The target was a Clp ATPase C-terminal domain-containing protein from Pentapetalae.

Target sequence: MNRIDEYIVFQPLDLKAISKIVEFQMGRVKKMLEQKKMNLEYTKEALDLLAQLGFDPNNGARPVKRVIQEIVKKEISLKLLKGEFAEEDTILLDVDQTNNKLVIKKLEIDNAQVEEMVA

Starting nanobody, numbered sequentially along the chain: EVQLVESGGGLVEAGGSLRLSCVASGLSISDYAMAWFRQVPGQEREFVSHISLGSGNTYYADSVKGRFTISRDNAKNAMYLQMNELKPDDTAVYYCAANNRGIFIRPRLRDADFWGQGTQVTVSS

Computed backbone of the complex, before any changes:
């Protein structure tokens, strides 16, 4: 039994440490999607939300790996089955600020100048 | 105070090369997505290239693909644009930009939170 591991378990994990774990796990998702000829991108807000979900003290420490499996990998797989993405597409993870929910959509990069209409 | 300072512009013959630099102060580029835009007088500023923060993926406008290469050096707090096989149509003021989101989702002027003052690139035929 490793005393350092036990000591870490007894102290609250900070969001910085969890955020690094999220970044590492997202890098693995990116590499998995690259094998399928797809790219992965994510906003800072999406990483922050995933870190918060993995650091919910009311439900104990939820493993970040499980959060990414359930919320990220599963949802991407479902959208792939629905035909929402094709080879060479970039999948974007963002946050719906109104509902504080992860959004998974196609990143649209058409040409050099695309004006986004303000709704 | 955040400052982005471009350098490396100048006059070059068609087919030549230039390397632009963007050095940041007041922010760490390791926390931002970084981009290059360019502007010809009388036209809107247009996207050239960006590099995302998290994934590190690079993106290019179709007009510069295969000729331009964006890179960053976090230790020097600098971003670069290597421009090869320059054409007269590449003549413009080139701007460095940064955003807080970590990616330029649709690389548009509104996606940038910070701008540099620009460096002139002139490509003669």
């Amino acid at each position: 039994m490793n005393r350092i591991d036990e000591y870490i378990v007894f102290q609250p994990l900070d969001l910085k440490a969890i955020s690094k774990i999220v970044e590492f796990q997202m890098g693995r998702v990116k590499k998995m999607l690259e094998q399928k000829k797809m790219n992965l991108e994510y906003t800072k807000e999406a990483l922050d939300l995933l870190a918060q979900l993995g650091f919910d003290p009311n439900n104990g420490a939820r493993p970040v790996k499980r959060v990414i499996q359930e919320i990220v990998k599963k949802e991407i797989s479902l959208k792939l089955l629905k035909g929402e993405f094709a080879e060479e597409d970039t999948i974007l993870l963002d946050v719906d600020q109104t509902n504080n929910k992860l959004v998974i959509k196609k990143l649209e990069i058409d040409n050099a100048q695309v004006e986004e209409m303000v709704a | 105070e955040v400052q982005l300072v471009e350098s490396g512009g100048g006059l070059v013959e068609a087919g030549g090369s230039l390397r632009l630099s963007c050095v940041a102060s007041g922010l760490s580029i390791s926390d931002y997505a970084m981009a290059w835009f360019r502007q010809v007088p009388g036209q809107e500023r247009e996207f050239v290239s960006h590099i995302s923060l998290g994934s590190g993926n690079t993106y290019y406008a179709d007009s510069v693909k295969g000729r331009f290469t964006i890179s960053r050096d976090n230790a020097k707090n600098a971003m670069y644009l290597q421009m090869n096989e320059l054409k007269p149509d590449d003549t413009a003021v080139y701007y460095c930009a940064a955003n807080n989101r970590g990616i330029f989702i649709r690389p548009r002027l509104r996606d940038a939170d910070f701008w540099g003052q620009g460096t002139q690139v002139t490509v003669s035929s």

All structures and binding outcomes here were predicted by computation, and none was measured.

The first variant, S55→T in the binder's CDR2, strengthened the modelled interaction. Serine had rested against target K30 and hydrogen-bonded to target E41. Threonine kept both contacts and also packed against target E41 and Y42, probably because its extra methyl group filled space while the hydroxyl stayed available. This variant became the baseline.

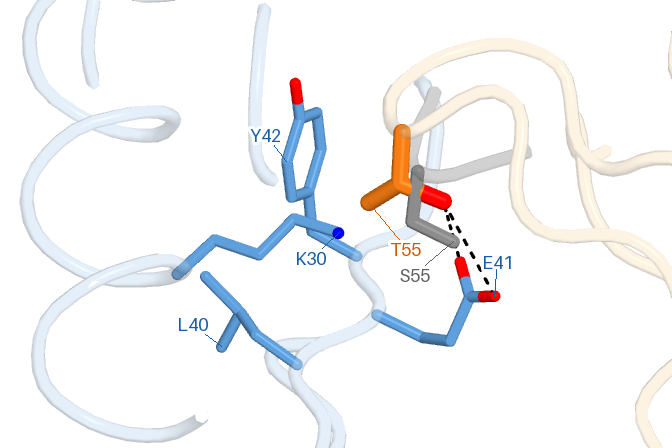
S55→T, with the old side chain in gray, the new one in orange, and target K30, L40, E41 and Y42 in blue. Throughout, dashed lines are the polar contacts of just the one model drawn; the discussion ignores those that don't recur across predictions.

R106→P in CDR3 left predicted binding about the same. Arginine's salt bridge to target D110 gave way to proline packing against target I109 and Q113, and the binder shifted. Binder R110 reached target V114, but binder D31 and N100 lost backbone hydrogen bonds to target K44, and binder N57 stopped packing against target E41. Gains and losses may have cancelled, and R106 stayed.

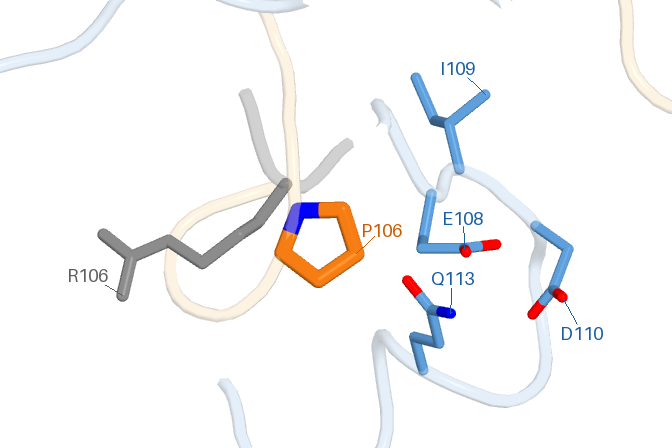
R106→P near target I109, D110 and Q113, with the old binder laid onto the new pose.

With I103→V in CDR3, the nanobody was more likely to bind, by the model. Valine lay against target E41 and T43 just as isoleucine had, so the contacts alone did not explain the gain. The pose moved, and the shorter side chain may have let the loop settle more comfortably. V103 joined T55 in the baseline.

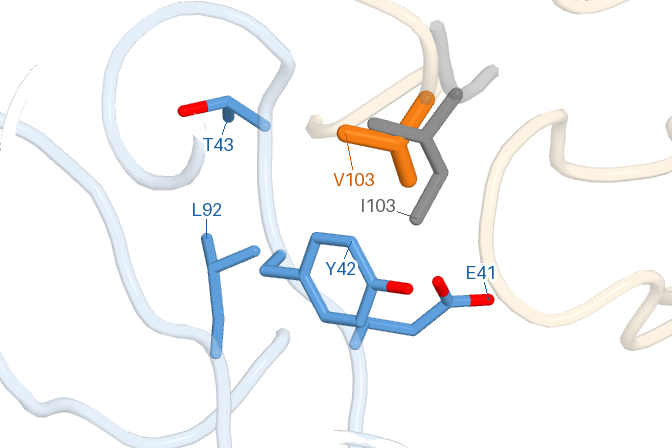
I103→V beside target E41, Y42, T43 and L92.

N57→K in CDR2 made the modelled interaction much weaker. Asparagine had packed against target E41 and hydrogen-bonded to it, to target K30 and to the backbone of target L40. Lysine bonded only to target N39. A long, positive side chain probably fitted poorly so close to the target's own K30, and the change was dropped.

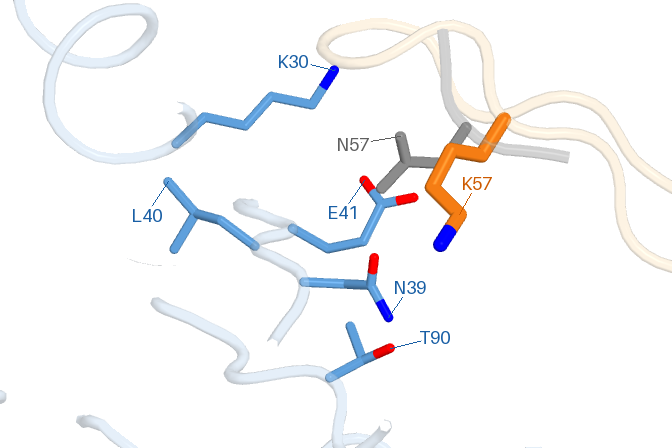
N57→K among target K30, N39, L40 and E41.

T55→I weakened predicted binding. Isoleucine covered target K30, L40, E41 and Y42, but had no hydroxyl to bond with E41, and binder D31 lost its backbone hydrogen bond to target K44. Broader packing apparently could not replace the polar contact, so the baseline kept threonine.

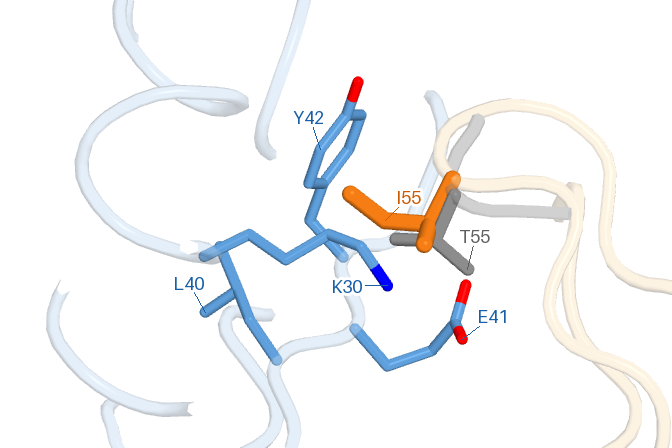
T55→I beside target K30, L40, E41 and Y42.

The N57→T variant was less likely to bind, by the model, and was set aside. Threonine retained the hydrogen bond to target K30 but lost asparagine's contacts with target L40 and E41. Its side chain branches close to the backbone, which may have made it an awkward fit at this spot.

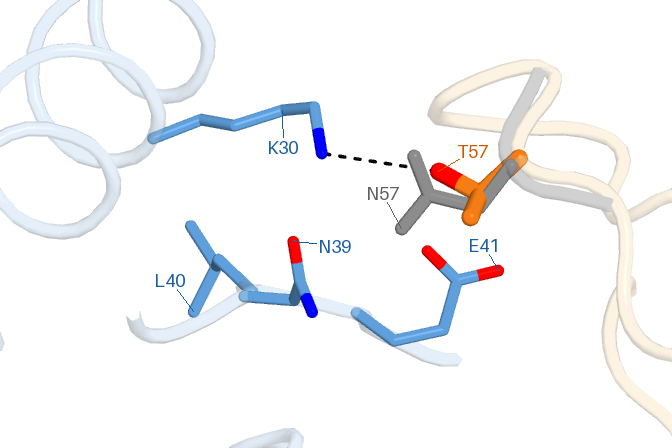
N57→T near target K30, N39, L40 and E41.

R101→Y in CDR3 made little difference to the modelled interaction. Arginine's salt bridges to target E45 and D94 were replaced by packing against target T43, E45 and D94 and a hydrogen bond to D94, while the backbone-to-backbone bond with target K44 survived. As the pose shifted, binder G54 and T55 gained backbone hydrogen bonds to target Y42 and E41, respectively, and binder R108 formed a salt bridge with target E45. In exchange, binder D31, N57 and V103 lost contacts with target K44, K30 and T43, respectively. The trade seemed roughly even, and R101 remained.

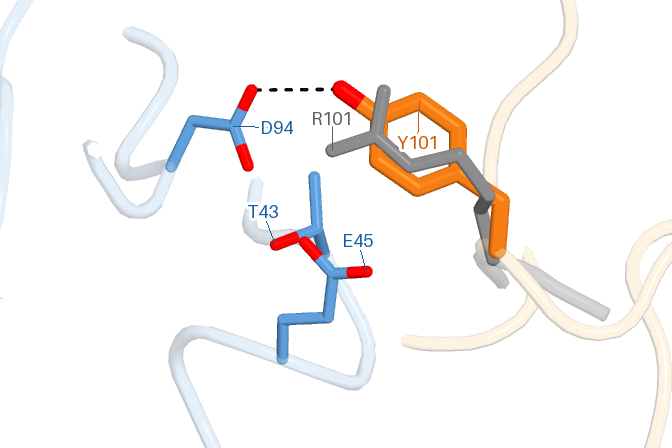
R101→Y facing target T43, E45 and D94.

After S52→H in CDR2, predicted binding was far weaker. Histidine still hydrogen-bonded to target E41, as serine had, and even packed against it. However, the binder moved, and its Y59 came away from target L107. The ring was probably too bulky for the original arrangement, and serine was retained.

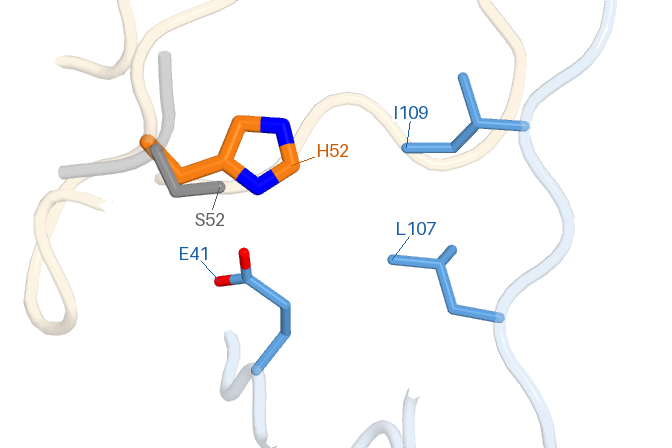
S52→H near target E41, L107 and I109.

R101→K left the nanobody about as likely to bind, by the model. Lysine reproduced the salt bridges to target E45 and D94 and the backbone bond with target K44, and added packing against target T43. Either positive side chain appeared to suit this acidic patch. The baseline did not change.

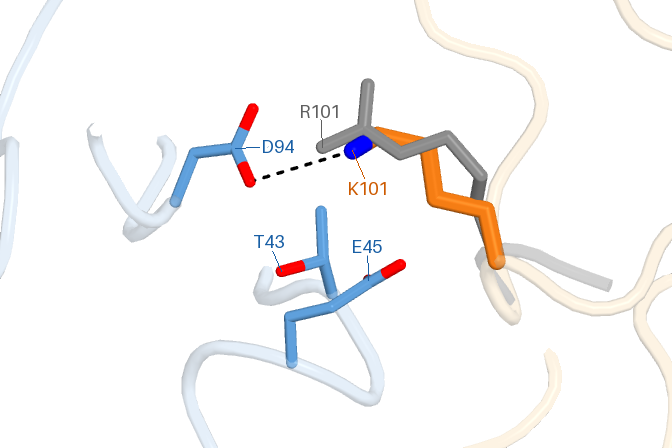
R101→K facing target T43, E45 and D94.

T55→S, a return to the starting residue, weakened the modelled interaction. The hydrogen bond to target E41 and the contact with target K30 persisted, but packing against target E41 and Y42 disappeared. This suggested that threonine's methyl group still mattered with V103 present in the binder, and T55 stayed.

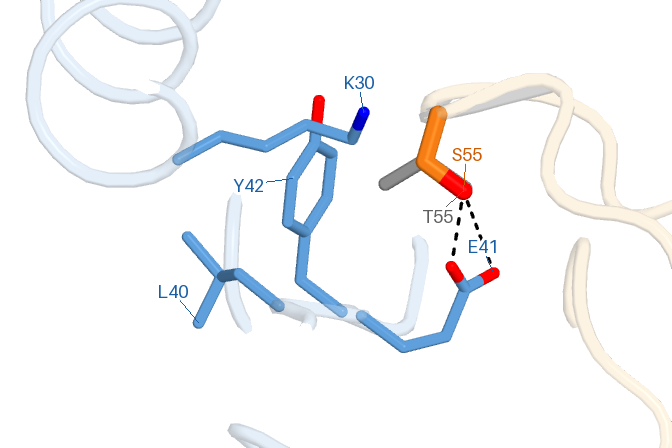
T55→S beside target K30, L40, E41 and Y42.

T55→D made binding far less likely, by the model, and was discarded. The variant could not be placed reliably on the target, so there were no new contacts to compare. One plausible cause was repulsion, since aspartate would bring a negative charge to where threonine had hydrogen-bonded with the acidic target E41.

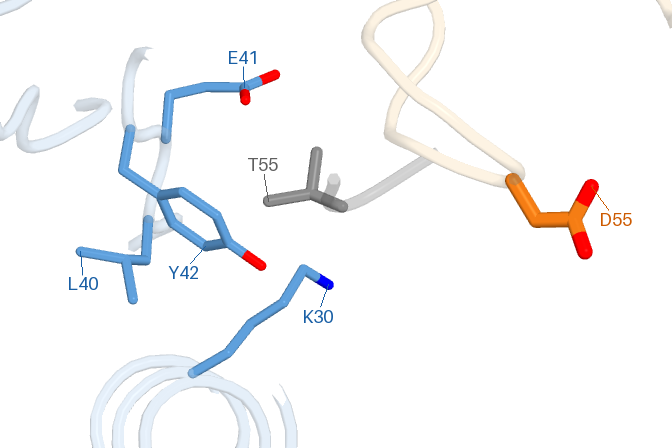
T55→D laid onto the earlier design's pose, near target K30, L40, E41 and Y42.

The modelled interaction got weaker with Y59→V in CDR2. Tyrosine had spanned target E41, L107 and I109 and hydrogen-bonded to E41, whereas valine reached only I109. A new backbone hydrogen bond from binder G54 to target Y42 did not make up the difference. Valine was probably too short to cover this surface, and tyrosine was kept.

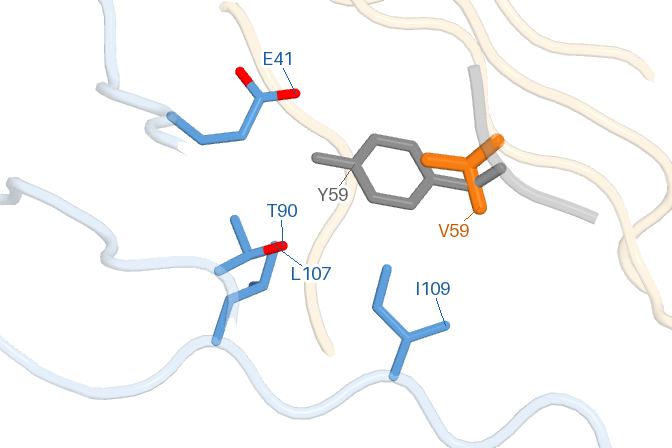
Y59→V near target E41, T90, L107 and I109.

G54→F in CDR2 made the modelled interaction stronger. Glycine had only grazed target Y42, while the phenylalanine ring lay against target E23, Y42, T43, K44 and L47. Binder D31 lost its backbone hydrogen bond to target K44, but the new packing seemed to outweigh that. A flat, nonpolar ring can cover both hydrophobic residues and the carbon stems of charged ones, which may explain its fit on this mixed patch. F54 entered the baseline alongside T55 and V103.

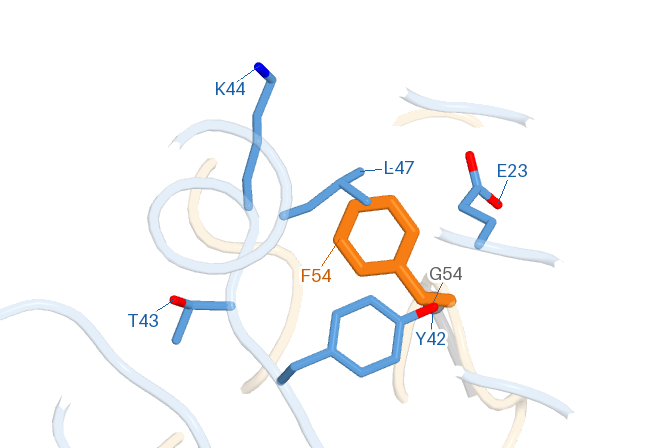
G54→F among target E23, Y42, T43, K44 and L47.

On this baseline, N57→S left predicted binding essentially level. Serine gave up asparagine's hydrogen bonds and only brushed target K30 and E41. Binder T55 also lost its packing against target Y42, and binder R101 its salt bridges, while framework residues E46 and F47 met target N111 and I109, respectively. The contacts did not readily explain why these losses cost so little, though a small residue may have been easier to accommodate than lysine or threonine. N57 was retained.

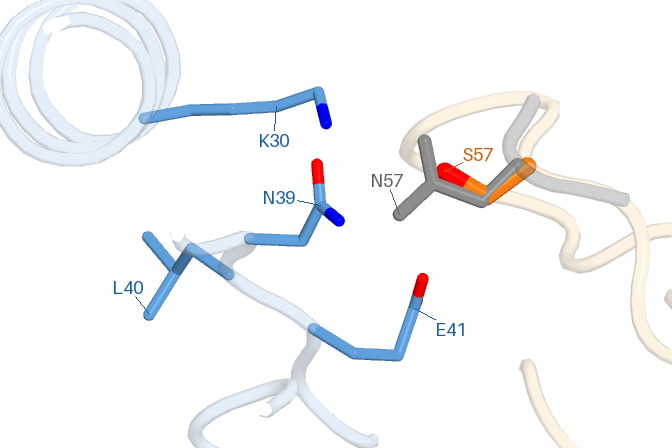
N57→S near target K30, N39, L40 and E41.

Y59→F neither strengthened nor weakened the modelled interaction appreciably. Phenylalanine lost the hydrogen bond to target E41 but preserved the packing across target E41, L107 and I109. Taken with the valine result, this implied that the ring mattered more than its hydroxyl. The baseline kept Y59.

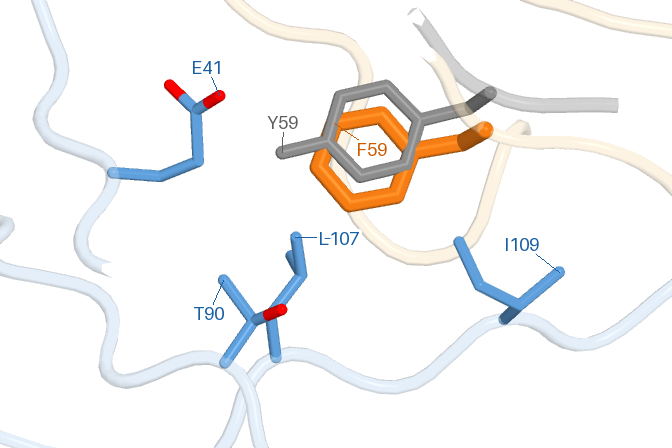
Y59→F near target E41, T90, L107 and I109.

By the model, the S52→Y variant was much less likely to bind. Tyrosine pressed against target E41 and L107 but lacked serine's hydrogen bond to E41. Binder T55 lost contact with target Y42, and binder N57 lost its bonds to target K30 and L40. As with histidine, a large ring seemed to disturb its neighbours, and the change was not carried forward.

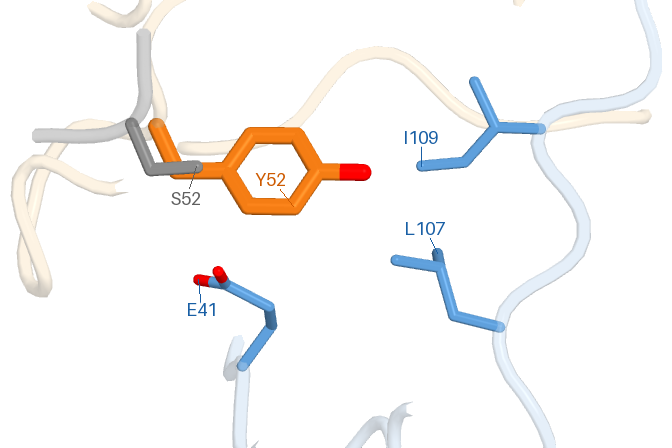
S52→Y near target E41, L107 and I109.

Predicted binding held steady with R108→L in CDR3. In the baseline, arginine had made only glancing contact with target Q113 and E116, while leucine settled against target I109. That hydrophobic contact apparently added little at the edge of the interface, and R108 stayed.

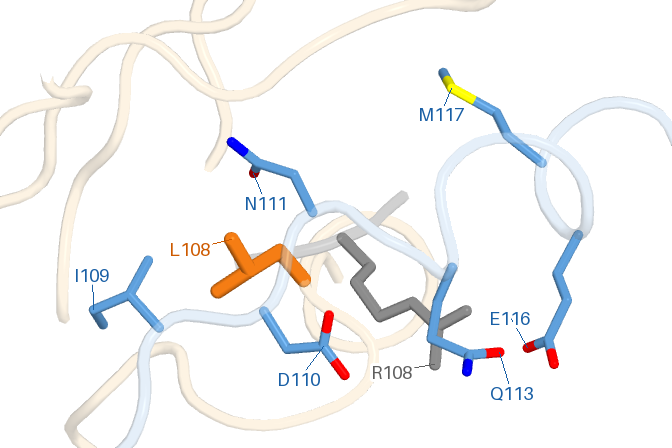
R108→L near target I109, Q113 and E116.

The best design overall was G54→F/S55→T/I103→V. Its modelled interaction was much stronger than the starting nanobody's, and its interface was predicted with moderate confidence.

Final sequence: EVQLVESGGGLVEAGGSLRLSCVASGLSISDYAMAWFRQVPGQEREFVSHISLFTGNTYYADSVKGRFTISRDNAKNAMYLQMNELKPDDTAVYYCAANNRGVFIRPRLRDADFWGQGTQVTVSS

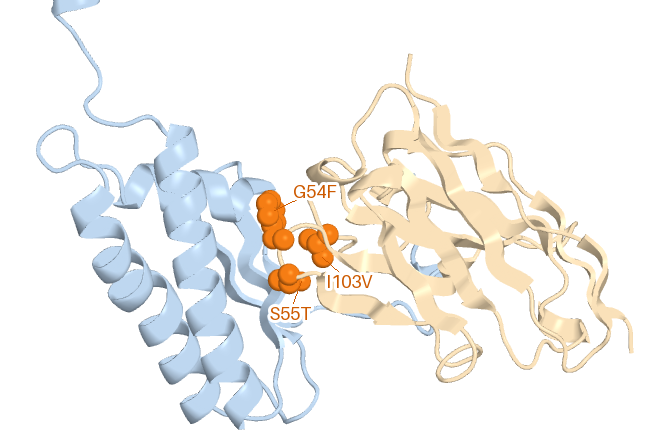
The final complex, with the target in pale blue, the binder in pale orange, and the side chains changed by G54→F/S55→T/I103→V as orange spheres.

The predictions favored a binder whose CDR2 gathered around target E41 and its neighbours. That meant a small hydrogen-bonding serine at binder position 52, a phenylalanine ring at 54, threonine at 55 for both its hydroxyl and its methyl group, and an aromatic ring at 59 reaching target L107 and I109. Position 57 accepted asparagine or, with F54 present, serine. In CDR3, the model preferred valine to isoleucine at 103, while I105, never varied, lay against target L92 and L107. Binder position 101 took arginine, lysine or tyrosine, each keeping the backbone bond to target K44 and engaging target E45 and D94. The predictions argued against bulky rings at binder position 52, an acidic or purely hydrophobic residue at 55, lysine or threonine at 57, and a short side chain at 59.